Side-chain replacements in a nanobody against a bacterial plasmid stabilization protein

The target is a bacterial plasmid stabilization protein, possibly a single domain of it. Its site is mostly helical, with strand residues alongside, and combines a hydrophobic patch with positively charged side chains.

Target sequence: MKIVFLESSAPDVAWFRFYYQSVFPDGARRAGLQFKALQTTLAANPYAGHPSDTGRDVRELFIPRTPFTLIYRVTPQQIEVLRLWDTRRGDTF

Starting nanobody: QVQLQESGGGLVQAGGSLRLSCAASEHTSSIQAMGWFRQAPGKEREFVAAIIWIDGGTYYADSVKGRFTISRDNAKRTQYLQMSSLKPEDTAVYYCAASNLFLLVTEAEFYDYWGQGTQVTVSS

Folding the sequences together gives this model.
């Protein structure tokens, strides 16, 4: 099942890129490998994340060894990423 | 499966311009970044430029900054490399690439899909 990042996640993607370019560049390679593996797992197992308290049919999947969590939903056609959330903000999306 | 097709290569005199195009066979695949790499004979493949699909953010190798511009057309599933002020050292086979990541876009190993390449030759 393909994974699509929705426009709602665009600022999160920009922050994610800035984080690994400027804040923690030494972690960028590991984060890239883990995120690629995570996307493979999620594509094969759309319900691998846990249900979110914040919405019906919204799920959360933590990216290991990063401060980031995917906030997504599963549709009949595709996995839709709503947010790429930096957990250090203290809020959910 | 994503397939990438480059076009627009050719022979040009130094100081000239070329525009390369790369069309992707599937627009809605998990493509998050697209880029260009080049390889001259006897040299390693090197990064040229990349664009982040969702927000249009761009990256350039230092050797091409100010001379090359990468852009995208989401509706046509196509990226473009406008090359200006071309130099003989720009002579290479140029490869279009696509990734399902928006990290490490300057590193070839993180690109999942590759075109066949198009020759750019810049004469002195």

Numbering runs sequentially along each chain, without an antibody scheme. All structures and changes in binding described here come from computation, not experiment.

At the start, the binder's CDR3 loop lays Leu101, Phe102 and Leu103 over a patch that includes target Phe16 and Phe35, while its acidic residues pair with target Arg29 and Lys36. CDR2 meets target Arg17, and CDR1 touches target Phe5. Each step makes one replacement in the parent, meaning the best design so far.

The first step, p.Asp55Gln in CDR2, comes out level in the prediction. The aspartate forms a salt bridge with target Arg17, whereas glutamine rests against target Ala14 and hydrogen-bonds to its backbone. Binder Phe110 also gains a backbone hydrogen bond to target Lys36. The new contacts may offset the lost charge pair, and the parent keeps Asp55.

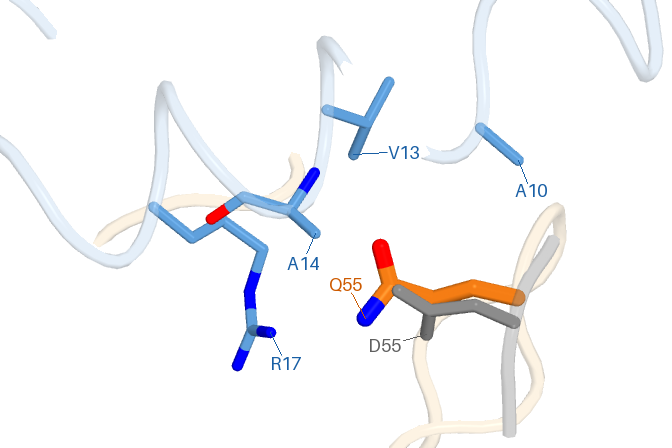
p.Asp55Gln near target Val13, Ala14 and Arg17, with the old side chain gray, the new one orange and target residues blue. Throughout, dashed lines are the polar contacts of just the one model drawn; the text goes by what most predictions agree on, which may be fewer bonds.

In CDR3, p.Leu101Trp falls behind in the prediction. Leucine lies against target Gly32, Phe35 and Lys36. Tryptophan keeps the first two and reaches target Phe16, but leaves Lys36. The broad, rigid ring probably fits this stretch of helix less well, so Leu101 stays.

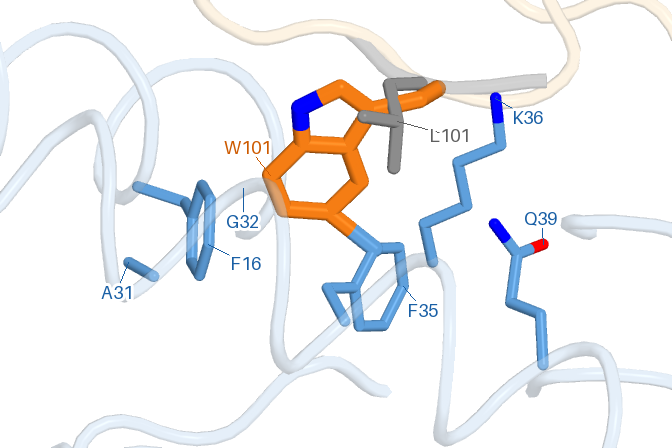
p.Leu101Trp with target Phe16, Gly32, Phe35 and Lys36.

With p.Ile54Tyr in CDR2, the design comes out behind the parent in the prediction. Isoleucine covers target Ala10 and Val13, while tyrosine reaches only Ala10, and binder Leu101 loses touch with target Lys36. A compact, branched side chain seems better matched to these small hydrophobic residues, and Ile54 is kept.

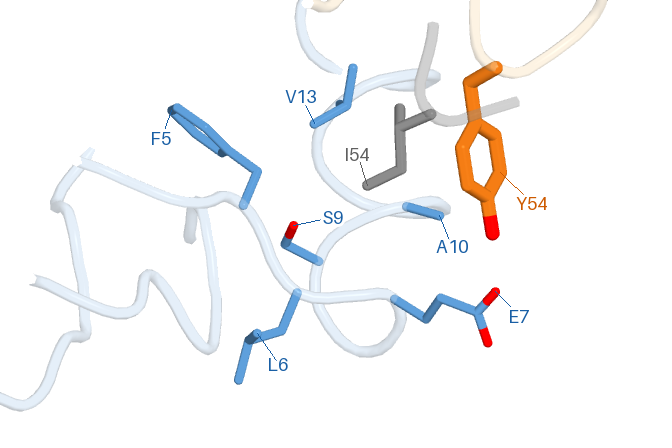
p.Ile54Tyr with target Phe5, Ala10 and Val13.

The prediction shows little difference for p.Phe102His in CDR3. Phenylalanine nestles among target Phe5, Val13, Phe16, Arg17, Phe35 and Leu84. The smaller, more polar histidine retains only Phe5, Val13 and Arg17. Elsewhere, binder Gln32 gains a hydrogen bond to target Gln39 and binder Phe110 engages target Lys36, which may compensate. Phe102 remains.

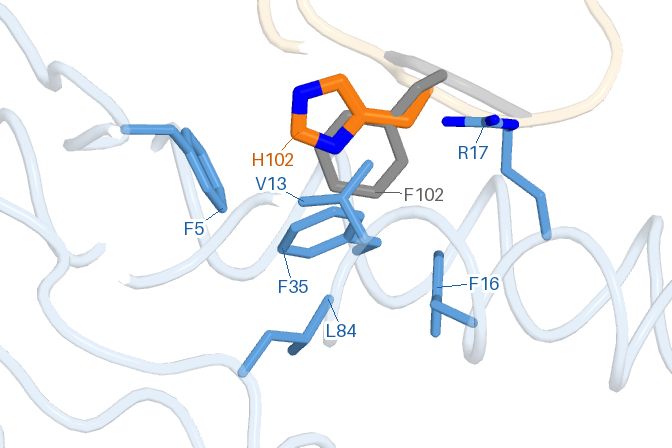
p.Phe102His among target Phe5, Val13, Phe16, Arg17, Phe35 and Leu84.

In CDR1, p.Thr28Ile comes out ahead in the prediction. Threonine has no stable contact with the target, and isoleucine only grazes target Lys2, but its neighbors change. Binder Glu26 forms a salt bridge with Lys2, binder Ser29 makes a backbone-to-backbone hydrogen bond with target Ile3, and binder Ser30 hydrogen-bonds to target Gln39. Binder Leu103 loses target Ala31. The benefit is probably indirect, with the loop settling against the start of the target chain. This design becomes the parent.

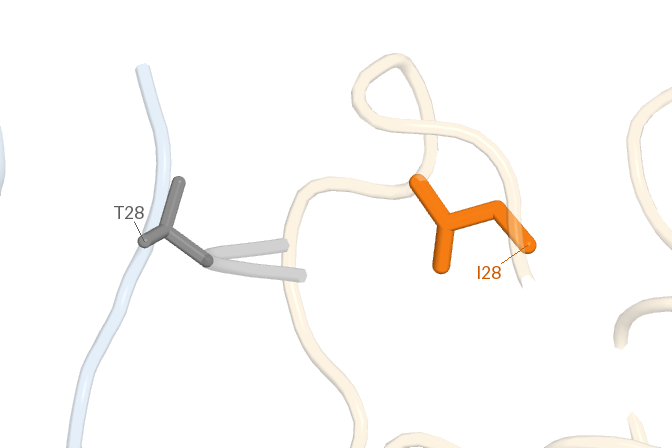
p.Thr28Ile, with the old binder overlaid on the new pose and no target residue near enough to draw.

Two positions along, p.Ser30Asn comes out behind in the prediction. Serine and asparagine both hydrogen-bond to target Gln39, so the local contact does not explain the result. However, binder Glu26 loses its salt bridge with target Lys2, and binder Asn100 no longer leans on target Lys36. Asparagine may disturb the loop without adding anything, and it is not adopted.

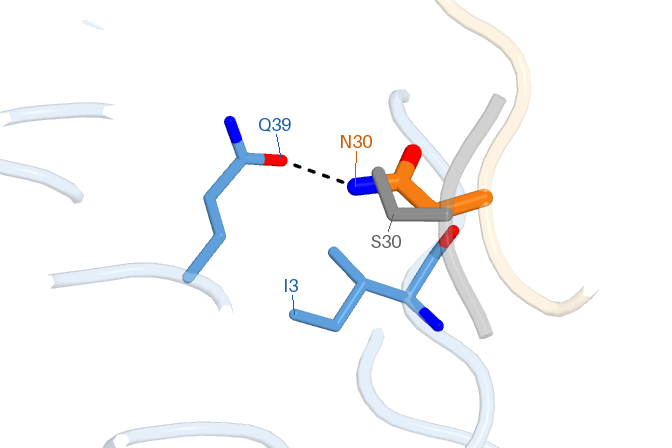
p.Ser30Asn beside target Ile3 and Gln39.

Back in CDR3, p.Phe102Trp draws level with the parent in the prediction. Tryptophan keeps the phenylalanine's contacts with target Phe5, Val13, Phe16, Arg17 and Phe35, losing only Leu84. The pocket appears to accept a larger ring without rewarding it, so the parent is unchanged.

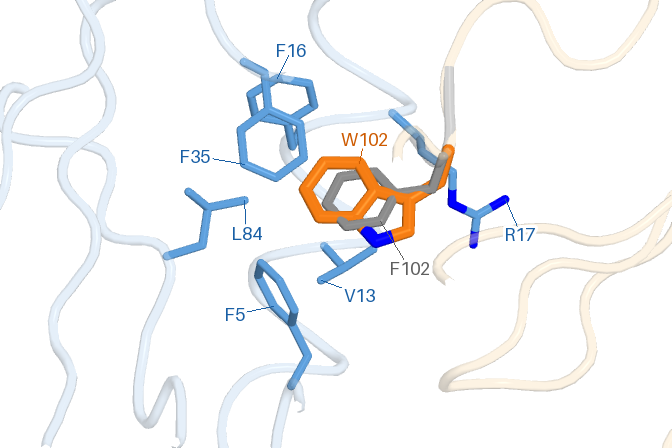
p.Phe102Trp among target Phe5, Val13, Phe16, Arg17, Phe35 and Leu84.

The CDR1 replacement p.Glu26Gly lands far behind in the prediction. Glutamate pairs with target Lys2, while glycine makes no lasting contact. Binder Ser29 now hydrogen-bonds to Lys2 but loses its backbone bond to target Ile3, and binder Ser30 lets go of target Gln39. Added CDR3 contacts with target Ala31 and Gly32 do not make up for this. Losing the charge and gaining glycine's flexibility plausibly unsettles the loop. Glu26 is retained.

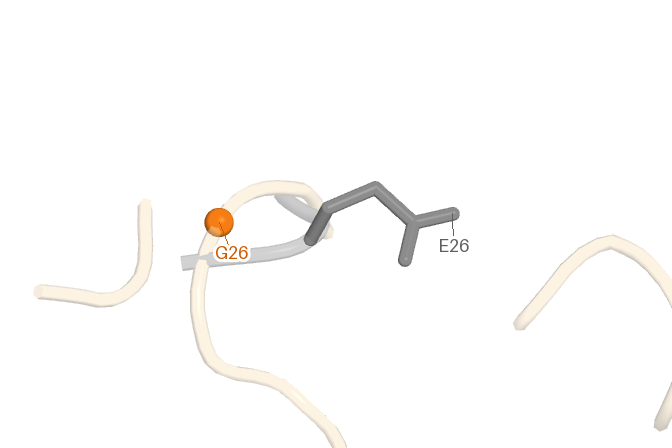
p.Glu26Gly, with the old binder superimposed on the new pose and no target residue within drawing range.

In CDR2, p.Ile52Arg comes out far behind in the prediction. Isoleucine rests against target Arg17. Arginine does too, but brings a positive charge next to another. The salt bridge from binder Asp55 to Arg17 disappears, as does a hydrogen bond from binder Tyr59 to target Gln21. Repulsion is the likely cause, since losing that salt bridge was tolerated in the first step. Ile52 stays.

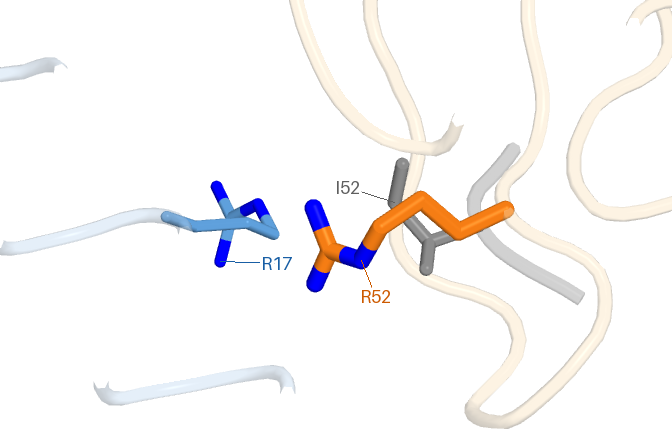
p.Ile52Arg next to target Arg17.

The prediction puts p.Gln32Trp, in CDR1, behind the parent. Glutamine touches target Phe5, whereas tryptophan spreads over target Ile3, Phe5 and Phe35 and hydrogen-bonds to the Ile3 backbone. Yet binder Glu26, Ser29 and Ser30 lose their links to target Lys2, Ile3 and Gln39. The ring seems to win its contacts by displacing the rest of the loop, and it is set aside.

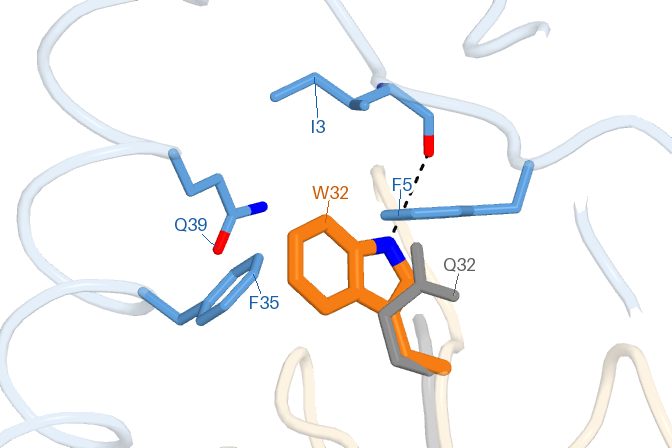
p.Gln32Trp with target Ile3, Phe5, Phe35 and Gln39.

In CDR3, p.Leu103Tyr moves ahead in the prediction. The parent's leucine contacts target Phe16, Arg17 and Tyr20. Tyrosine keeps Phe16 and Tyr20, gives up Arg17, and extends to target Ala28 and Gly32, hydrogen-bonding to the backbone of both. Small residues leave a helix backbone accessible, which may suit a ring tipped with a hydroxyl. Although binder Ile52, Tyr59 and Leu104 lose contacts with target Arg17, Gln21 and Ala28, respectively, this design becomes the parent.

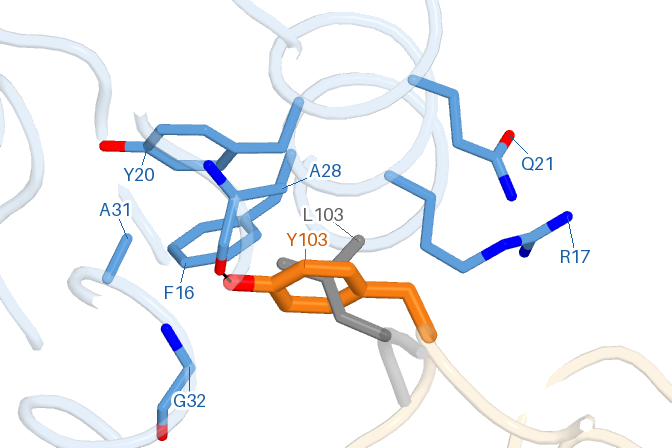
p.Leu103Tyr with target Phe16, Arg17, Tyr20, Ala28 and Gly32.

Tried on this new parent, p.Phe102Trp again comes out even in the prediction. This time tryptophan keeps all the phenylalanine's partners, including target Leu84, and adds a backbone hydrogen bond with target Arg17. An extra contact evidently need not raise predicted affinity, and Phe102 is kept.

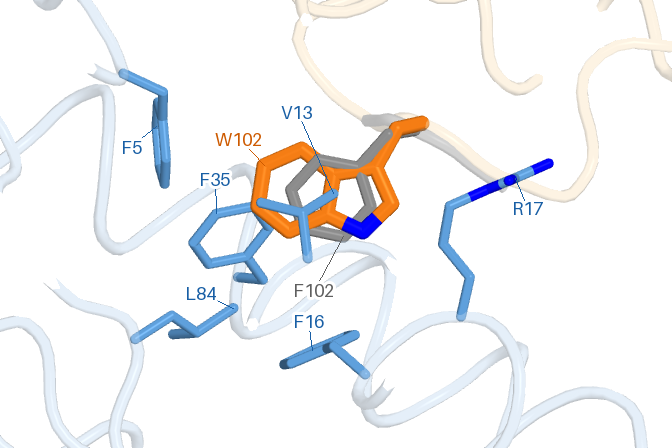
p.Phe102Trp in the Tyr103 parent, with target Phe5, Val13, Phe16, Arg17, Phe35 and Leu84.

With p.Leu104Gln, also in CDR3, the design drops behind in the prediction. Leucine lies along target Arg29, whose side chain offers a hydrocarbon stretch below its charge. Glutamine leaves it and merely brushes target Ala28. Despite some gains elsewhere, binder Asn100 loses its hydrogen bonds to target Lys36, and binder Leu101 loses target Phe35. The nonpolar side chain may help seat the whole loop, and Leu104 remains.

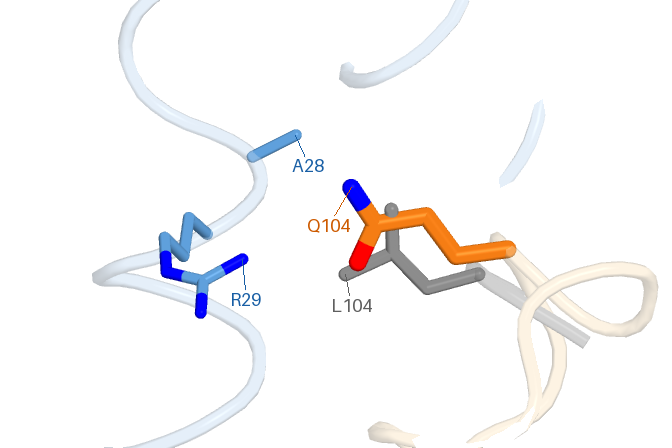
p.Leu104Gln beside target Ala28 and Arg29.

The replacement p.Tyr103Pro in CDR3 comes out far behind in the prediction. Proline still touches target Phe16 and Gly32, but lacks the tyrosine's reach to target Tyr20 and Ala28 and its hydrogen bonds to the helix backbone. CDR2 recovers some contacts, while binder Ser30 and Asn100 lose hydrogen bonds to target Gln39 and Lys36, respectively. Proline's constrained backbone may add to the cost. Tyr103 stays.

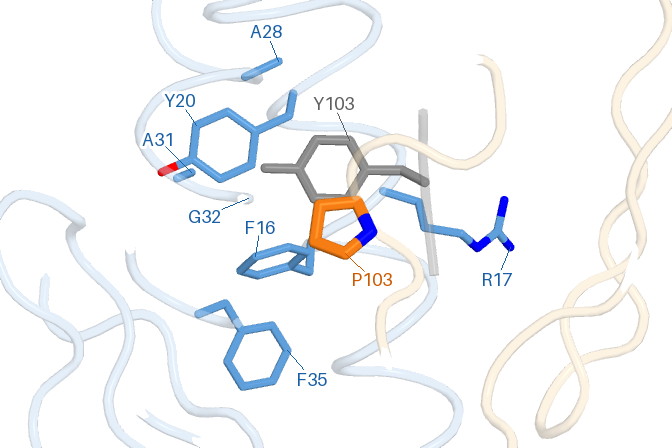
p.Tyr103Pro with target Phe16, Tyr20, Ala28 and Gly32.

In CDR1, p.Gln32Glu trails far behind the parent in the prediction. Both side chains touch target Phe5, and the only loss is a hydrogen bond from binder Asn100 to the backbone of target Lys36, so the contacts hardly account for a drop this large. One possibility is that an unpaired negative charge is costly to bury beside a hydrophobic ring. Gln32 is retained.

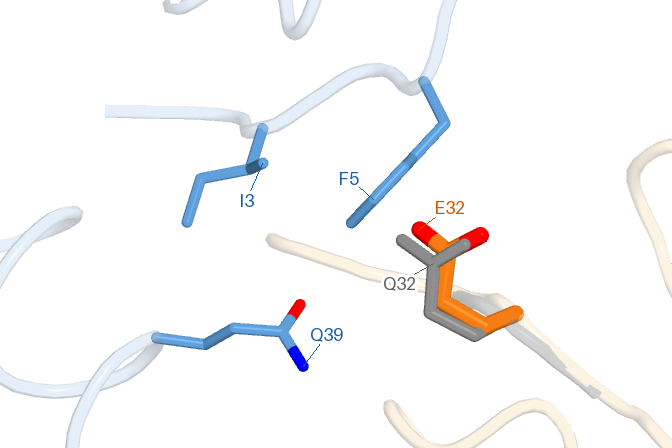
p.Gln32Glu with target Ile3, Phe5 and Gln39.

Nearby, p.Ser30Val comes out ahead in the prediction. Serine hydrogen-bonds to target Gln39, whereas valine fits against both Gln39 and target Ile3, and binder Gln32 takes over the hydrogen bond. Binder Asn100 no longer rests against Gln39, and binder Phe102 loses target Phe5. Since asparagine fared worse here, the gain plausibly comes from a small nonpolar side chain meeting Ile3. Val30 is carried into the new parent.

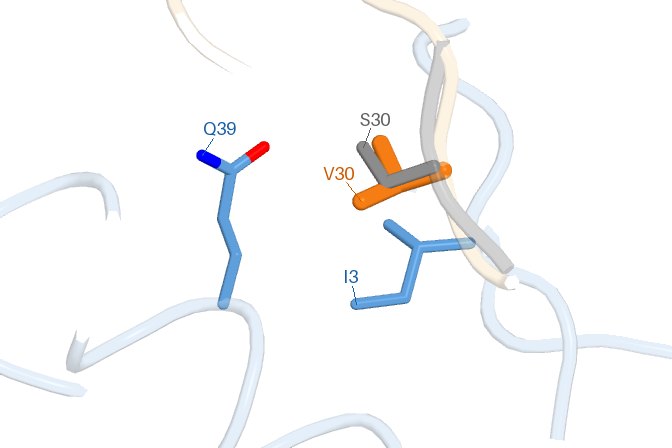
p.Ser30Val beside target Ile3 and Gln39.

At the CDR2 end of the interface, p.Tyr59Arg comes out behind in the prediction. Tyrosine only skims target Arg17 and Gln21, and arginine holds no stable contact. So small a loss explains little, though added positive charge in the region of Arg17 may be unfavorable. The parent keeps Tyr59.

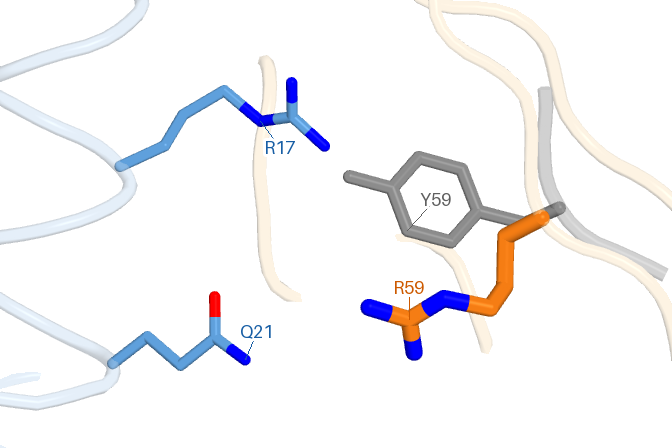
p.Tyr59Arg with target Arg17 and Gln21.

The best design overall carries p.Thr28Ile, p.Ser30Val and p.Leu103Tyr. It comes out far ahead of the starting nanobody in the prediction, and its interface is modelled with confidence.

Final nanobody: QVQLQESGGGLVQAGGSLRLSCAASEHISVIQAMGWFRQAPGKEREFVAAIIWIDGGTYYADSVKGRFTISRDNAKRTQYLQMSSLKPEDTAVYYCAASNLFYLVTEAEFYDYWGQGTQVTVSS

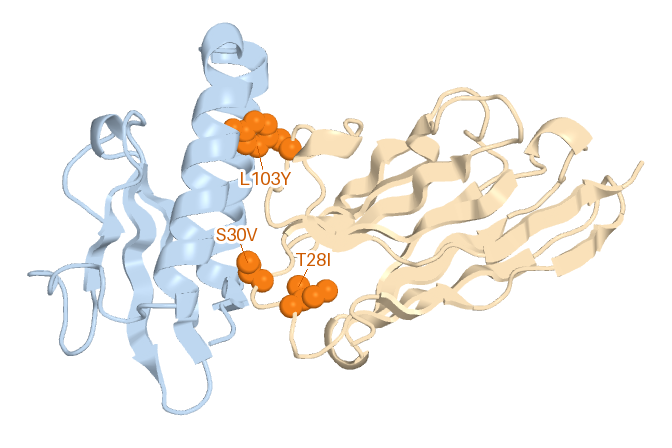
The whole final complex, with the target pale blue, the binder pale orange and side chains that differ from the start as orange spheres.

Against this target, the predictions favor a hydrophobic CDR3 center flanked by polar contacts. Binder position 101 suits leucine against target Gly32, Phe35 and Lys36. Position 102 accepts phenylalanine, histidine or tryptophan about equally. Position 103 favors tyrosine, which reaches target Phe16 and Tyr20 and bonds to the helix backbone, and position 104 favors leucine along target Arg29. Around them, binder Asn100 bonds to target Lys36, binder Glu107 and Glu109 pair with Arg29, and binder Asp112 pairs with Lys36, though none of these four positions was varied.

In CDR1, the predictions favor isoleucine at 28, valine at 30 and neutral glutamine at 32, with the backbone of binder Ser29 bonded to target Ile3. Glutamate is much preferred to glycine at 26, although its salt bridge is not a steady feature of the final model. In CDR2, isoleucines at 52 and 54 suit target Arg17 and the Ala10 and Val13 patch, respectively, while 55 takes aspartate or glutamine.

The predictions argue against added positive charge near target Arg17, an acid beside target Phe5, bulky rings at binder positions 32, 54 and 101, asparagine at 30, proline at 103 and glutamine at 104. Above all, they favor side chains that fit their own spot while leaving the surrounding loop well seated.